A tyrosine is the only aromatic residue in the site considered here, a patch of helix, loop and strand on a Roadblock/LAMTOR2 domain-containing protein from a Candidatus Lokiarchaeota archaeon. The binder is an 82-residue miniprotein. Every structure and binding effect below is a computed prediction, and none has been measured.

Target: MSTARLTEILKQLIGNGFKAGIFALKDGLPIASQNNKNVNDKMVAAMAAMLADTAERAKADLDLSNMESIKIVYEDACILCRNINVAEGGNSYLLAVLVDKPDSDEVEKYHAQLMDWAVDNGRPILQKLSAL

Starting binder: GEAELQEKKRLIKKLMAQMFGKIVSDKATVFEDEDSNFNVIYKDKKGNHMIAKVLADLDEPADKTRIGIYVRKMTPEEIAAS

Predicted complex (target, then binder):
């Protein structure tokens, strides 16, 4: 199983309104990333590094290693992050996306549903990668 | 209990100070507002005075914890009072 299936999941997110997406290890090392033409790879890598540092500190200080999600809302954009656990004692992974700030609760719910879909479809692939 | 809640609040305050201080410089400050929500005051790379309000589901089990961070520029009134 290659990372090509993770890349396809991210491409579908981009096609449904997300500007960028990344699957990463908990330390921020990218596994798969995609972005539209308005967001470059350096911005996606910076987003991954920031989210990895946040997750590591939450684990170390507050025993929040199993936190479900982080949402960072700016005036005009959102970063949505989900923690993906594939096995007890195994690697933890992150899904992070960049999206415009939703202009309604309906759009925000749609974004959450897309994130749920991406996590559910990505988890088995990440689980196989964790097993080597 | 109340002692457990206060310890959770102290740890969240510490985490936010570490997270935001490392990302944007040593100038980040964490405080608890009137509604018991943590806030982080910092300057961004362009020098803007920023405030991030942190909401957390303190009543949920750890595996269901969701964190929302809402970031905006501080108002002139807030800057003067800080």
């Amino acid at each position: 199983m290659s990372t090509a299936r993770l890349t396809e999941i991210l491409k579908q997110l981009i096609g449904n309104g997300f500007k960028a997406g990344i699957f990463a290890l908990k330390d921020g090392l990218p596994i798969a990333s995609q972005n539209n033409k308005n967001v470059n790879d350096k911005m996606v890598a910076a987003m991954a590094a920031m989210l990895a540092d946040t997750a590591e500190r939450a684990k170390a200080d507050l025993d929040l290693s199993n936190m479900e999600s982080i949402k960072i809302v700016y005036e005009d954009a959102c970063i949505l992050c989900r923690n993906i656990n594939v096995a007890e004692g195994g690697n933890s992974y992150l899904l992070a996306v960049l999206v415009d700030k939703p202009d309604s609760d309906e759009v925000e719910k749609y974004h959450a549903q897309l994130m749920d879909w991406a996590v559910d479809n990505g988890r088995p692939i990440l689980q196989k990668l964790s097993a080597l | 209990g109340e002692a457990e809640l206060q310890e959770k609040k102290r740890l969240i305050k510490k985490l936010m100070a570490q997270m935001f201080g490392k990302i944007v410089s040593d100038k980040a400050t964490v405080f608890e507002d009137e509604d018991s929500n943590f806030n982080v005051i910092y300057k961004d790379k362009k020098g803007n005075h920023m405030i991030a309000k942190v909401l957390a589901d303190l009543d949920e089990p750890a595996d269901k914890t969701r964190i929302g961070i809402y970031v905006r520029k501080m108002t002139p009134e807030e800057i003067a009072a800080s």

At the start, the binder's fourth strand pairs with a target strand. Binder T65, I67, I69 and V71 make backbone hydrogen bonds along target E68 to V73, and V71 rests against that tyrosine, target Y74. On the binder's first helix, L11, L15, Q18 and M19 lie against target L62, A58, R57 and T54. Each round mutates the incumbent, the best binder so far.

Round 1, A62->I/Y70->W, is likely a poorer binder than the incumbent. Binder A62, in a loop, only grazes the target, while Y70 on the pairing strand hydrogen-bonds to target K71 and covers V73. Tryptophan adds bulk and drops the hydroxyl, but the variant has no reliable placement on the target, so the cause is uncertain.

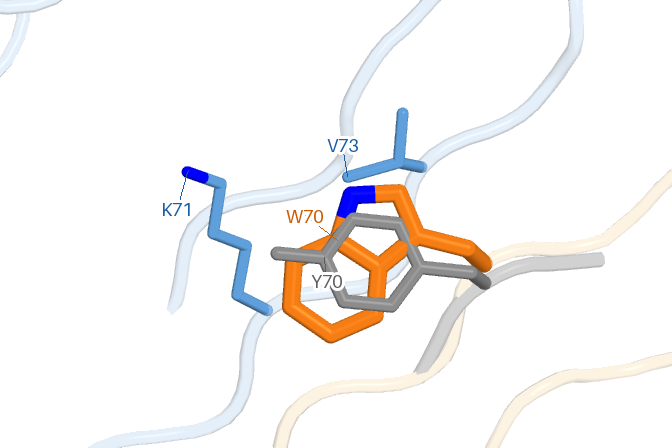
Binder Y70->W beside target K71 and V73, with the old side chain gray, the new one orange and target residues blue. These views use one predicted model apiece and draw its polar contacts as dashes; the discussion ignores those that don't recur across predictions.

In round 2, with R66->Y/I69->L/K73->R, predicted binding deteriorates sharply, and no convincing complex forms. Binder R66 and K73 hardly reach the target, but I69 sits mid-strand against target I72. Leucine keeps the size and loses the beta branching that favors strands, which may matter here.

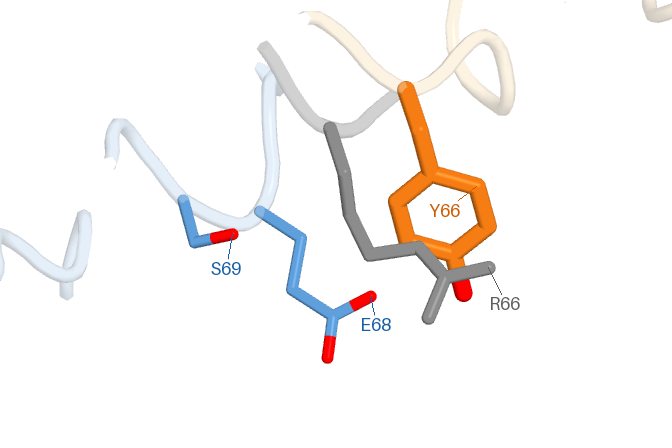
R66->Y, overlaid on the incumbent's pose, near target E68 and S69.

With M16->Q/M19->G/F38->H in round 3, the binder is expected to hold the target far more loosely, and its position is unresolved. Of these binder residues, only M19 has a steady contact, with target T54. Glycine removes that side chain and tends to destabilize helices, making it a natural suspect.

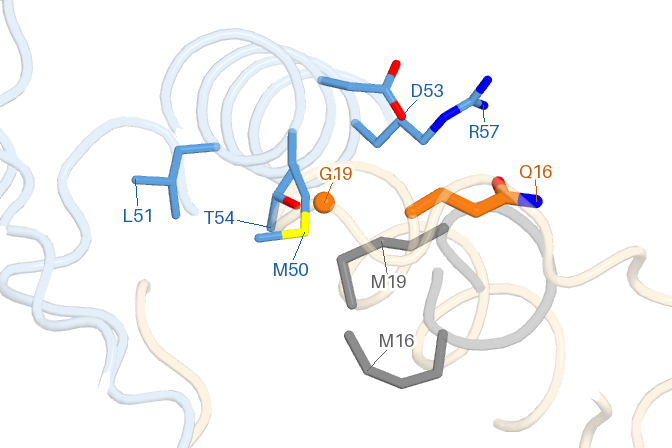
M19->G and M16->Q, overlaid on the incumbent's pose, near target M50, L51 and T54.

Round 4, K22->Q/I67->T, seems to hurt predicted binding badly. Glutamine should relieve the like-charge repulsion between binder K22 and target R57, but threonine shrinks binder I67 and makes it polar where it leans on target M67. With no dependable pose, the lost hydrophobic contact is only a plausible cause.

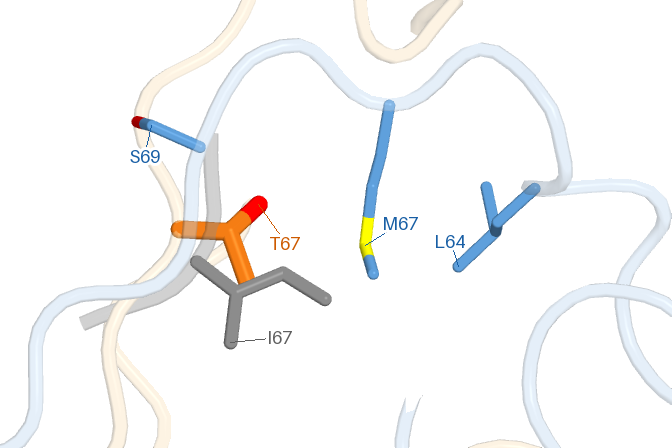
I67->T, overlaid on the incumbent's pose, near target L64, M67 and S69.

Under M19->Q/K64->L in round 5, the modelled interface becomes much weaker and has no settled arrangement. Binder K64 only brushes target E68, whereas M19 lies on target T54. Glutamine is nearly as long as methionine, so position 19 may need nonpolar character as well as reach.

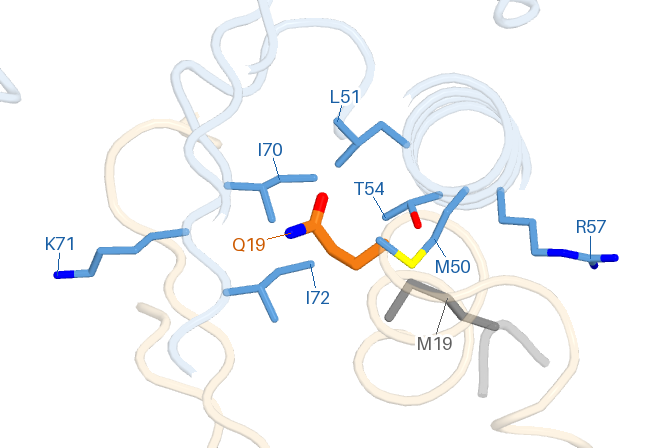
M19->Q, overlaid on the incumbent's pose, near target M50, L51 and T54.

In round 6, the Q18->M/I23->L/V71->Q complex is predicted to hold together far less tightly, with no trustworthy pose. On the binder helix, Q18 touches target R57 and I23 has no steady partner. Replacing V71 trades a strand-favoring hydrophobe against target Y74 for a flexible amide, which could loosen that end of the pairing.

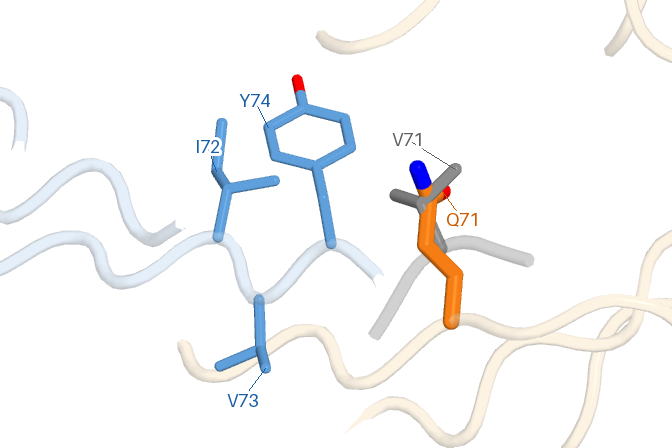
V71->Q beside target I72, V73 and Y74.

Round 7, A62->M/I69->W, is likely a much poorer binder, and it does not dock convincingly. Methionine lengthens a loop residue that is barely in contact. Tryptophan puts a large, rigid ring where binder I69 meets target I72, perhaps more than the space allows.

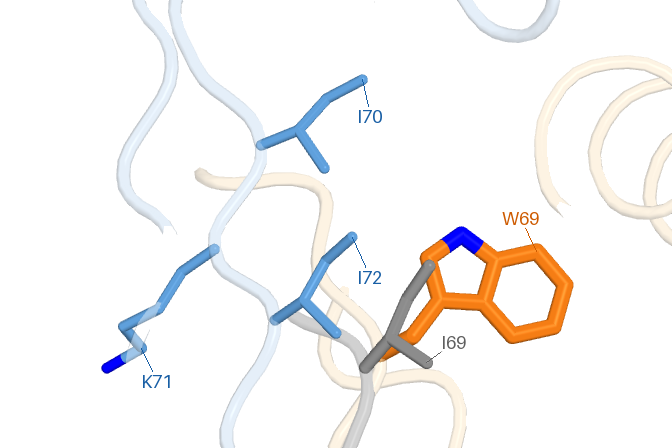
I69->W, overlaid on the incumbent's pose, near target I70, K71 and I72.

In round 8, with R66->N/I69->N, computed binding falls steeply and the placement is uncertain. Binder R66 has little contact to lose, but asparagine at 69 offers target I72 a polar group. Asparagine is also a poor strand former, so both mutations may weaken the backbone pairing.

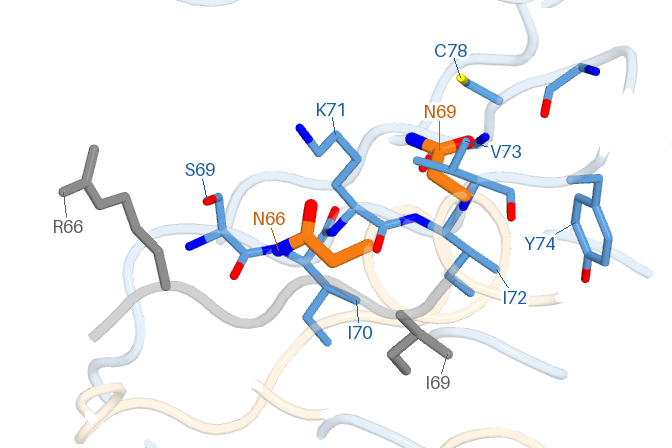
I69->N and R66->N, overlaid on the incumbent's pose, along target S69 to Y74.

With K64->E/R66->E/K73->W in round 9, the binder is expected to grip far more loosely, and no clear pose emerges. Binder K64 and R66 lie near target E68, and K73 near target E75. The contacts are marginal, but charge acts at a distance, and removing these positive charges while adding negative ones may repel this acidic stretch.

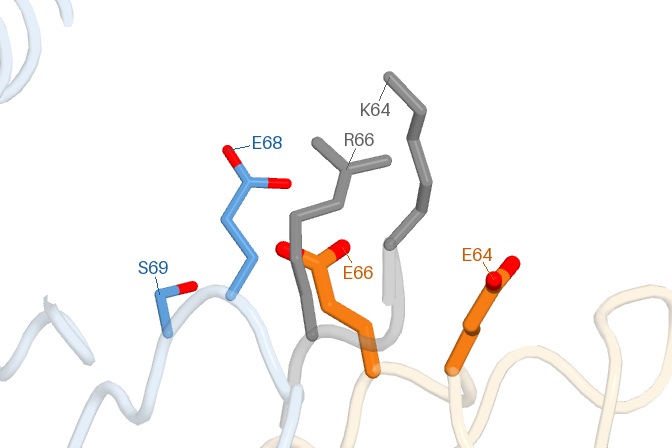
R66->E and K64->E, overlaid on the incumbent's pose, near target E68 and S69.

Round 10, I67->L/I69->S/R72->K, seems very harmful to predicted binding and leaves the complex ill-defined. The swap at binder 72, which skims target E75, keeps its charge. The others remove both isoleucines from the middle of the strand, probably costing strand stability and packing against target M67 and I72.

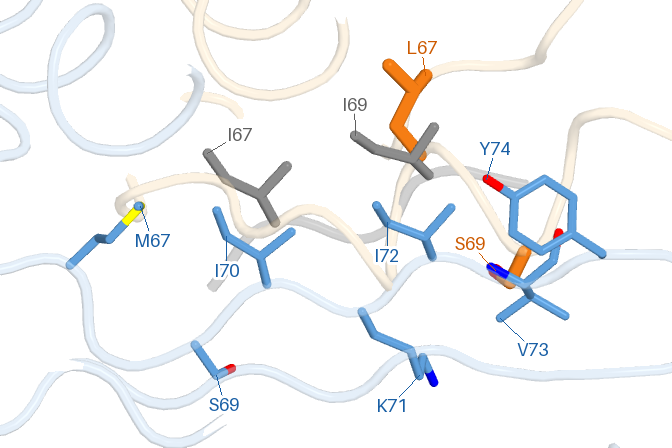
I67->L and I69->S, overlaid on the incumbent's pose, near target M67, K71 and I72.

Under M16->Q/G68->T/K73->N in round 11, the modelled interface becomes stronger, and this variant is the new incumbent. Binder Q16 hydrogen-bonds to target T54, where methionine had no steady contact. T68 rests on target K71, which glycine barely reached, and should suit a strand better. The N73 backbone bonds to target E75. Elsewhere, binder K8, M19 and D63 pick up target L64, M50 and N66, respectively. The credit cannot be divided, but the result suggests M16->Q was not the problem in round 3.

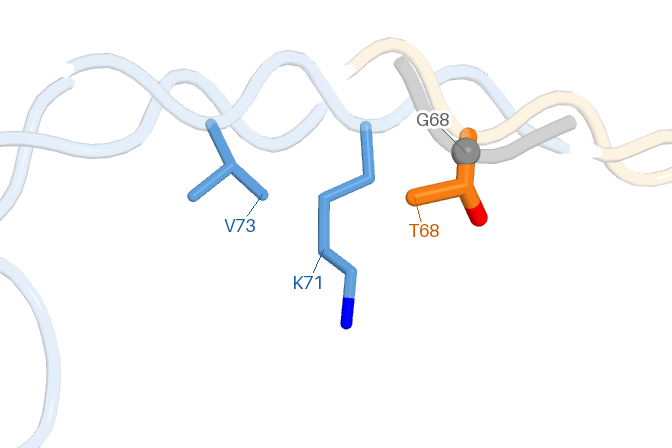
G68->T beside target K71 and V73.

In round 12, the I12->L/I23->M complex is predicted to hold together more tightly, and both mutations are carried forward. Binder position 12 touches target L62 before and after, while position 23 gives up target M50 and only grazes Y74. These contacts do not explain the gain, though leucine and methionine both favor helices more than isoleucine does.

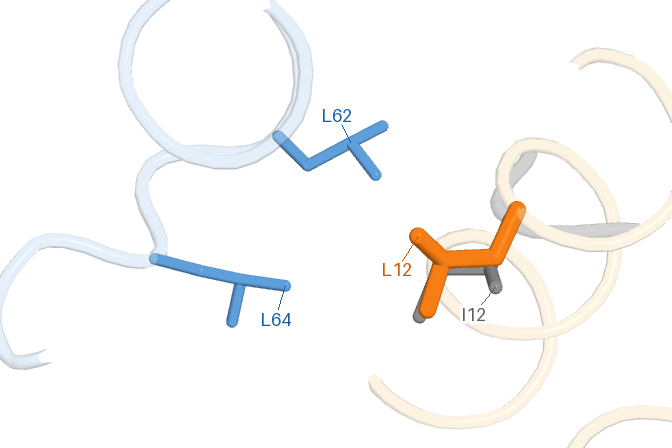
I12->L beside target L62 and L64.

Round 13, G1->S/Y70->E, is likely a much better binder and becomes the incumbent. Binder residue 1 has no steady contact either way, and E70 largely lets go of target V73, which the tyrosine covered. Glutamate might complement nearby target K71, but no salt bridge appears, so the local contacts leave the gain unexplained.

The binder helix also adjusts. L12 moves from target L62 to L64, L15 from target R57 to A58, and K8 bonds to the target D63 backbone. Q16 loses its hydrogen bond to target T54, though it still lies against that residue and bonds to the target L51 backbone.

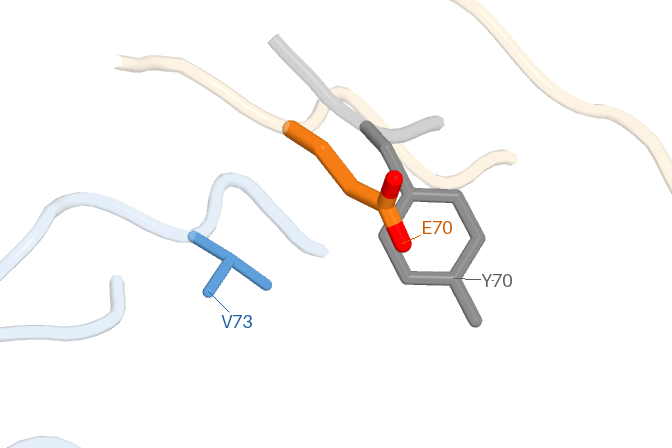
Y70->E beside target V73.

In round 14, with L12->I/Q16->D/M19->G, predicted binding deteriorates greatly. In the incumbent, binder L12 meets target L64, Q16 meets target L51 and T54, and M19 spans target M50, L51 and T54. None of the replacements keeps a steady contact, the pose shifts, and binder K8 and L15 lose their partners too. Aspartate and glycine are short and poor in helices, so reach and helix stability probably both suffer.

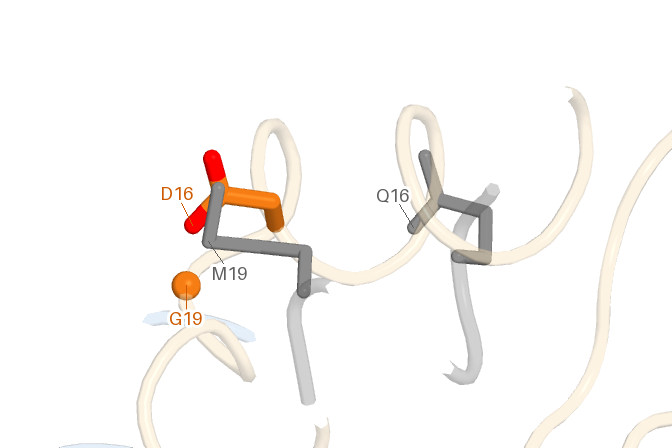
M19->G and Q16->D, with the old binder overlaid on the new pose and no target residue close enough to draw.

With L58->M/I69->R/N73->P in round 15, the binder is expected to attach far more loosely, with no credible pose. Binder L58 and N73 barely touch the target, but I69 now nestles against target L51 and I72. Arginine would bring a charge into that nonpolar contact, and proline may distort the end of the strand.

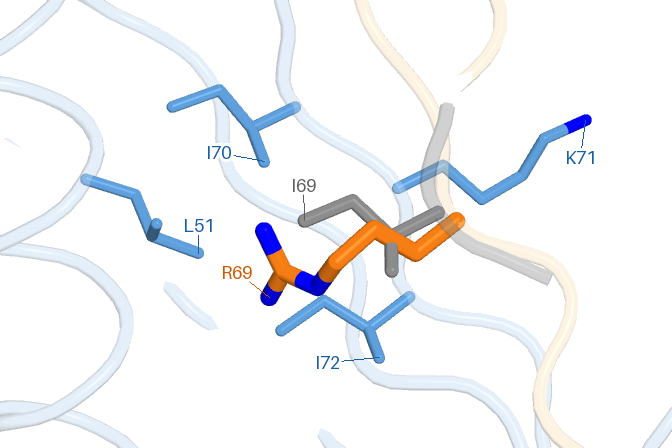
I69->R, overlaid on the incumbent's pose, near target L51, I70 and I72.

Round 16, F20->L/M23->Q, seems to damage predicted binding severely. Binder M23 now covers target M47, M50 and L51, whereas glutamine keeps only M50. Position 20 touches the target lightly with either side chain. Binder M19 also loses target L51, and K64 its salt bridge to target E68. New hydrogen bonds to target S65 apparently cannot offset these losses.

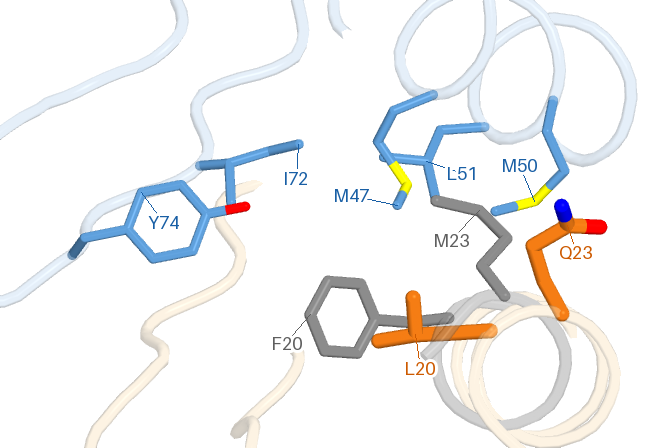
M23->Q and F20->L beside target M47, M50 and L51.

Under K8->N/K64->P in round 17, the modelled interface becomes much weaker. Binder K8 reaches the target D63 backbone and lies along L64, while the shorter asparagine engages target L62 instead. Proline still touches target E68 but cannot form the salt bridge, and neighboring binder D63 loses its hold on target N66. The loosened loop contacts seem to outweigh new helix packing on target A55 and L51.

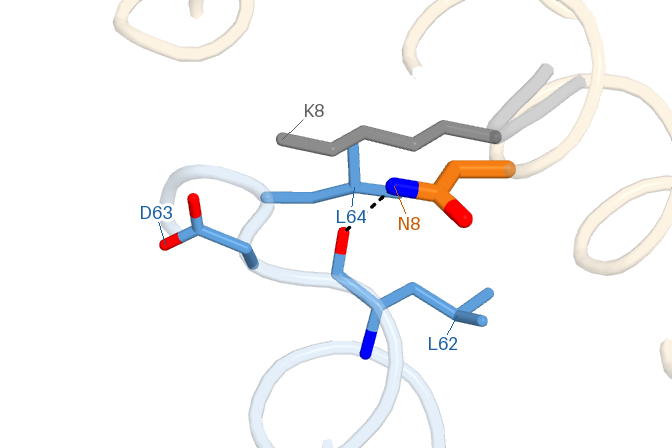
K8->N beside target L62, D63 and L64.

In round 18, the R66->N/I67->K complex is predicted to hold together far less tightly, and its geometry is uncertain. In the incumbent, binder R66 forms a salt bridge with target E68, and I67 sits on target I70. Asparagine removes a useful charge and lysine puts one at a hydrophobic contact, so either could be responsible.

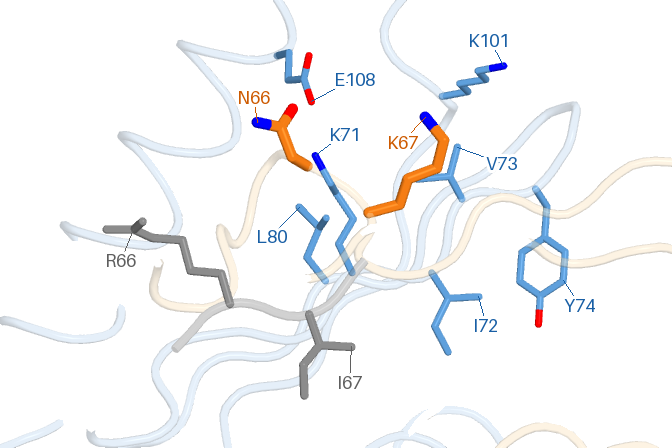
I67->K and R66->N, overlaid on the incumbent's pose, near target K71 to Y74.

Round 19, Q16->N/F20->L/M23->R, is likely a much poorer binder. The shorter N16 loses the bond to the target L51 backbone, and R23 only skims target A46, A49 and M50. Binder L20 does settle on target M50, but the pose shifts, binder M19 loses M50, and K8 leaves the target loop. As in round 16, a polar residue at 23 seems ill-suited to this patch, although F20->L accompanies it both times.

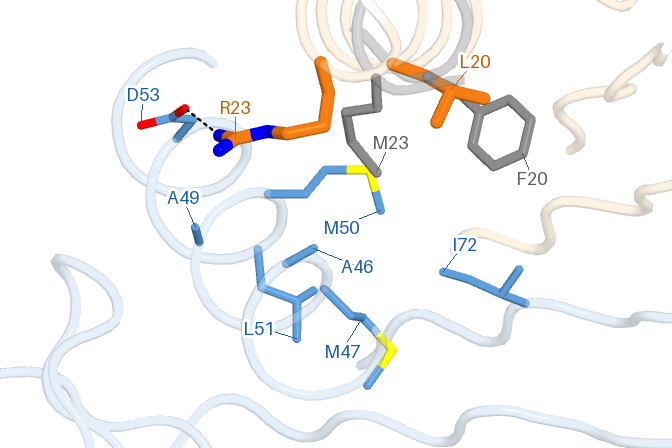
M23->R and F20->L beside target A46, M47, M50 and L51.

The best design overall comes from round 13 and carries G1->S/I12->L/M16->Q/I23->M/G68->T/Y70->E/K73->N. It is predicted to bind far better than the starting binder, with a confidently modelled interface.

Final binder: SEAELQEKKRLLKKLQAQMFGKMVSDKATVFEDEDSNFNVIYKDKKGNHMIAKVLADLDEPADKTRITIEVRNMTPEEIAAS

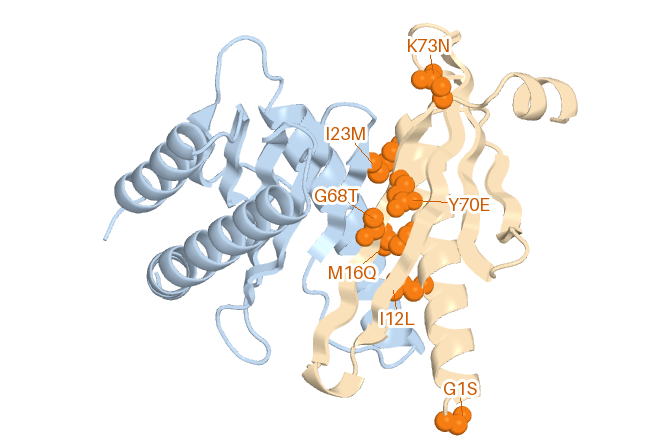
The final complex, with the target pale blue, the binder pale orange and side chains that differ from the start as orange spheres.

The predictions favor a binder that pairs a strand with target E68 to V73 and lays a helix over the neighboring hydrophobic surface. On the strand, they favor beta-branched residues: T65 in the backbone pairing, I67 on target I70, T68 near target K71, I69 on target L51 and I72, and V71 on target Y74. Positive binder residues at 64 and 66 complement target E68, D63 holds target N66, and position 70 does not need an aromatic ring.

On the helix, they favor leucines at 11, 12 and 15 against target L62, L64 and A58, and flexible, nonpolar methionines at 19 and 23 over target M47, M50 and L51. Binder K8 and Q16 supply polar groups on side chains long enough to reach the target backbone.

Because every mutation was tested alongside others, each preference is an inference. The predictions argue against replacing binder I67, I69 or V71, putting glycine at 19 or polar residues at 19 or 23, shortening K8 or Q16, and introducing proline into the pairing strand or negative charge beside target E68.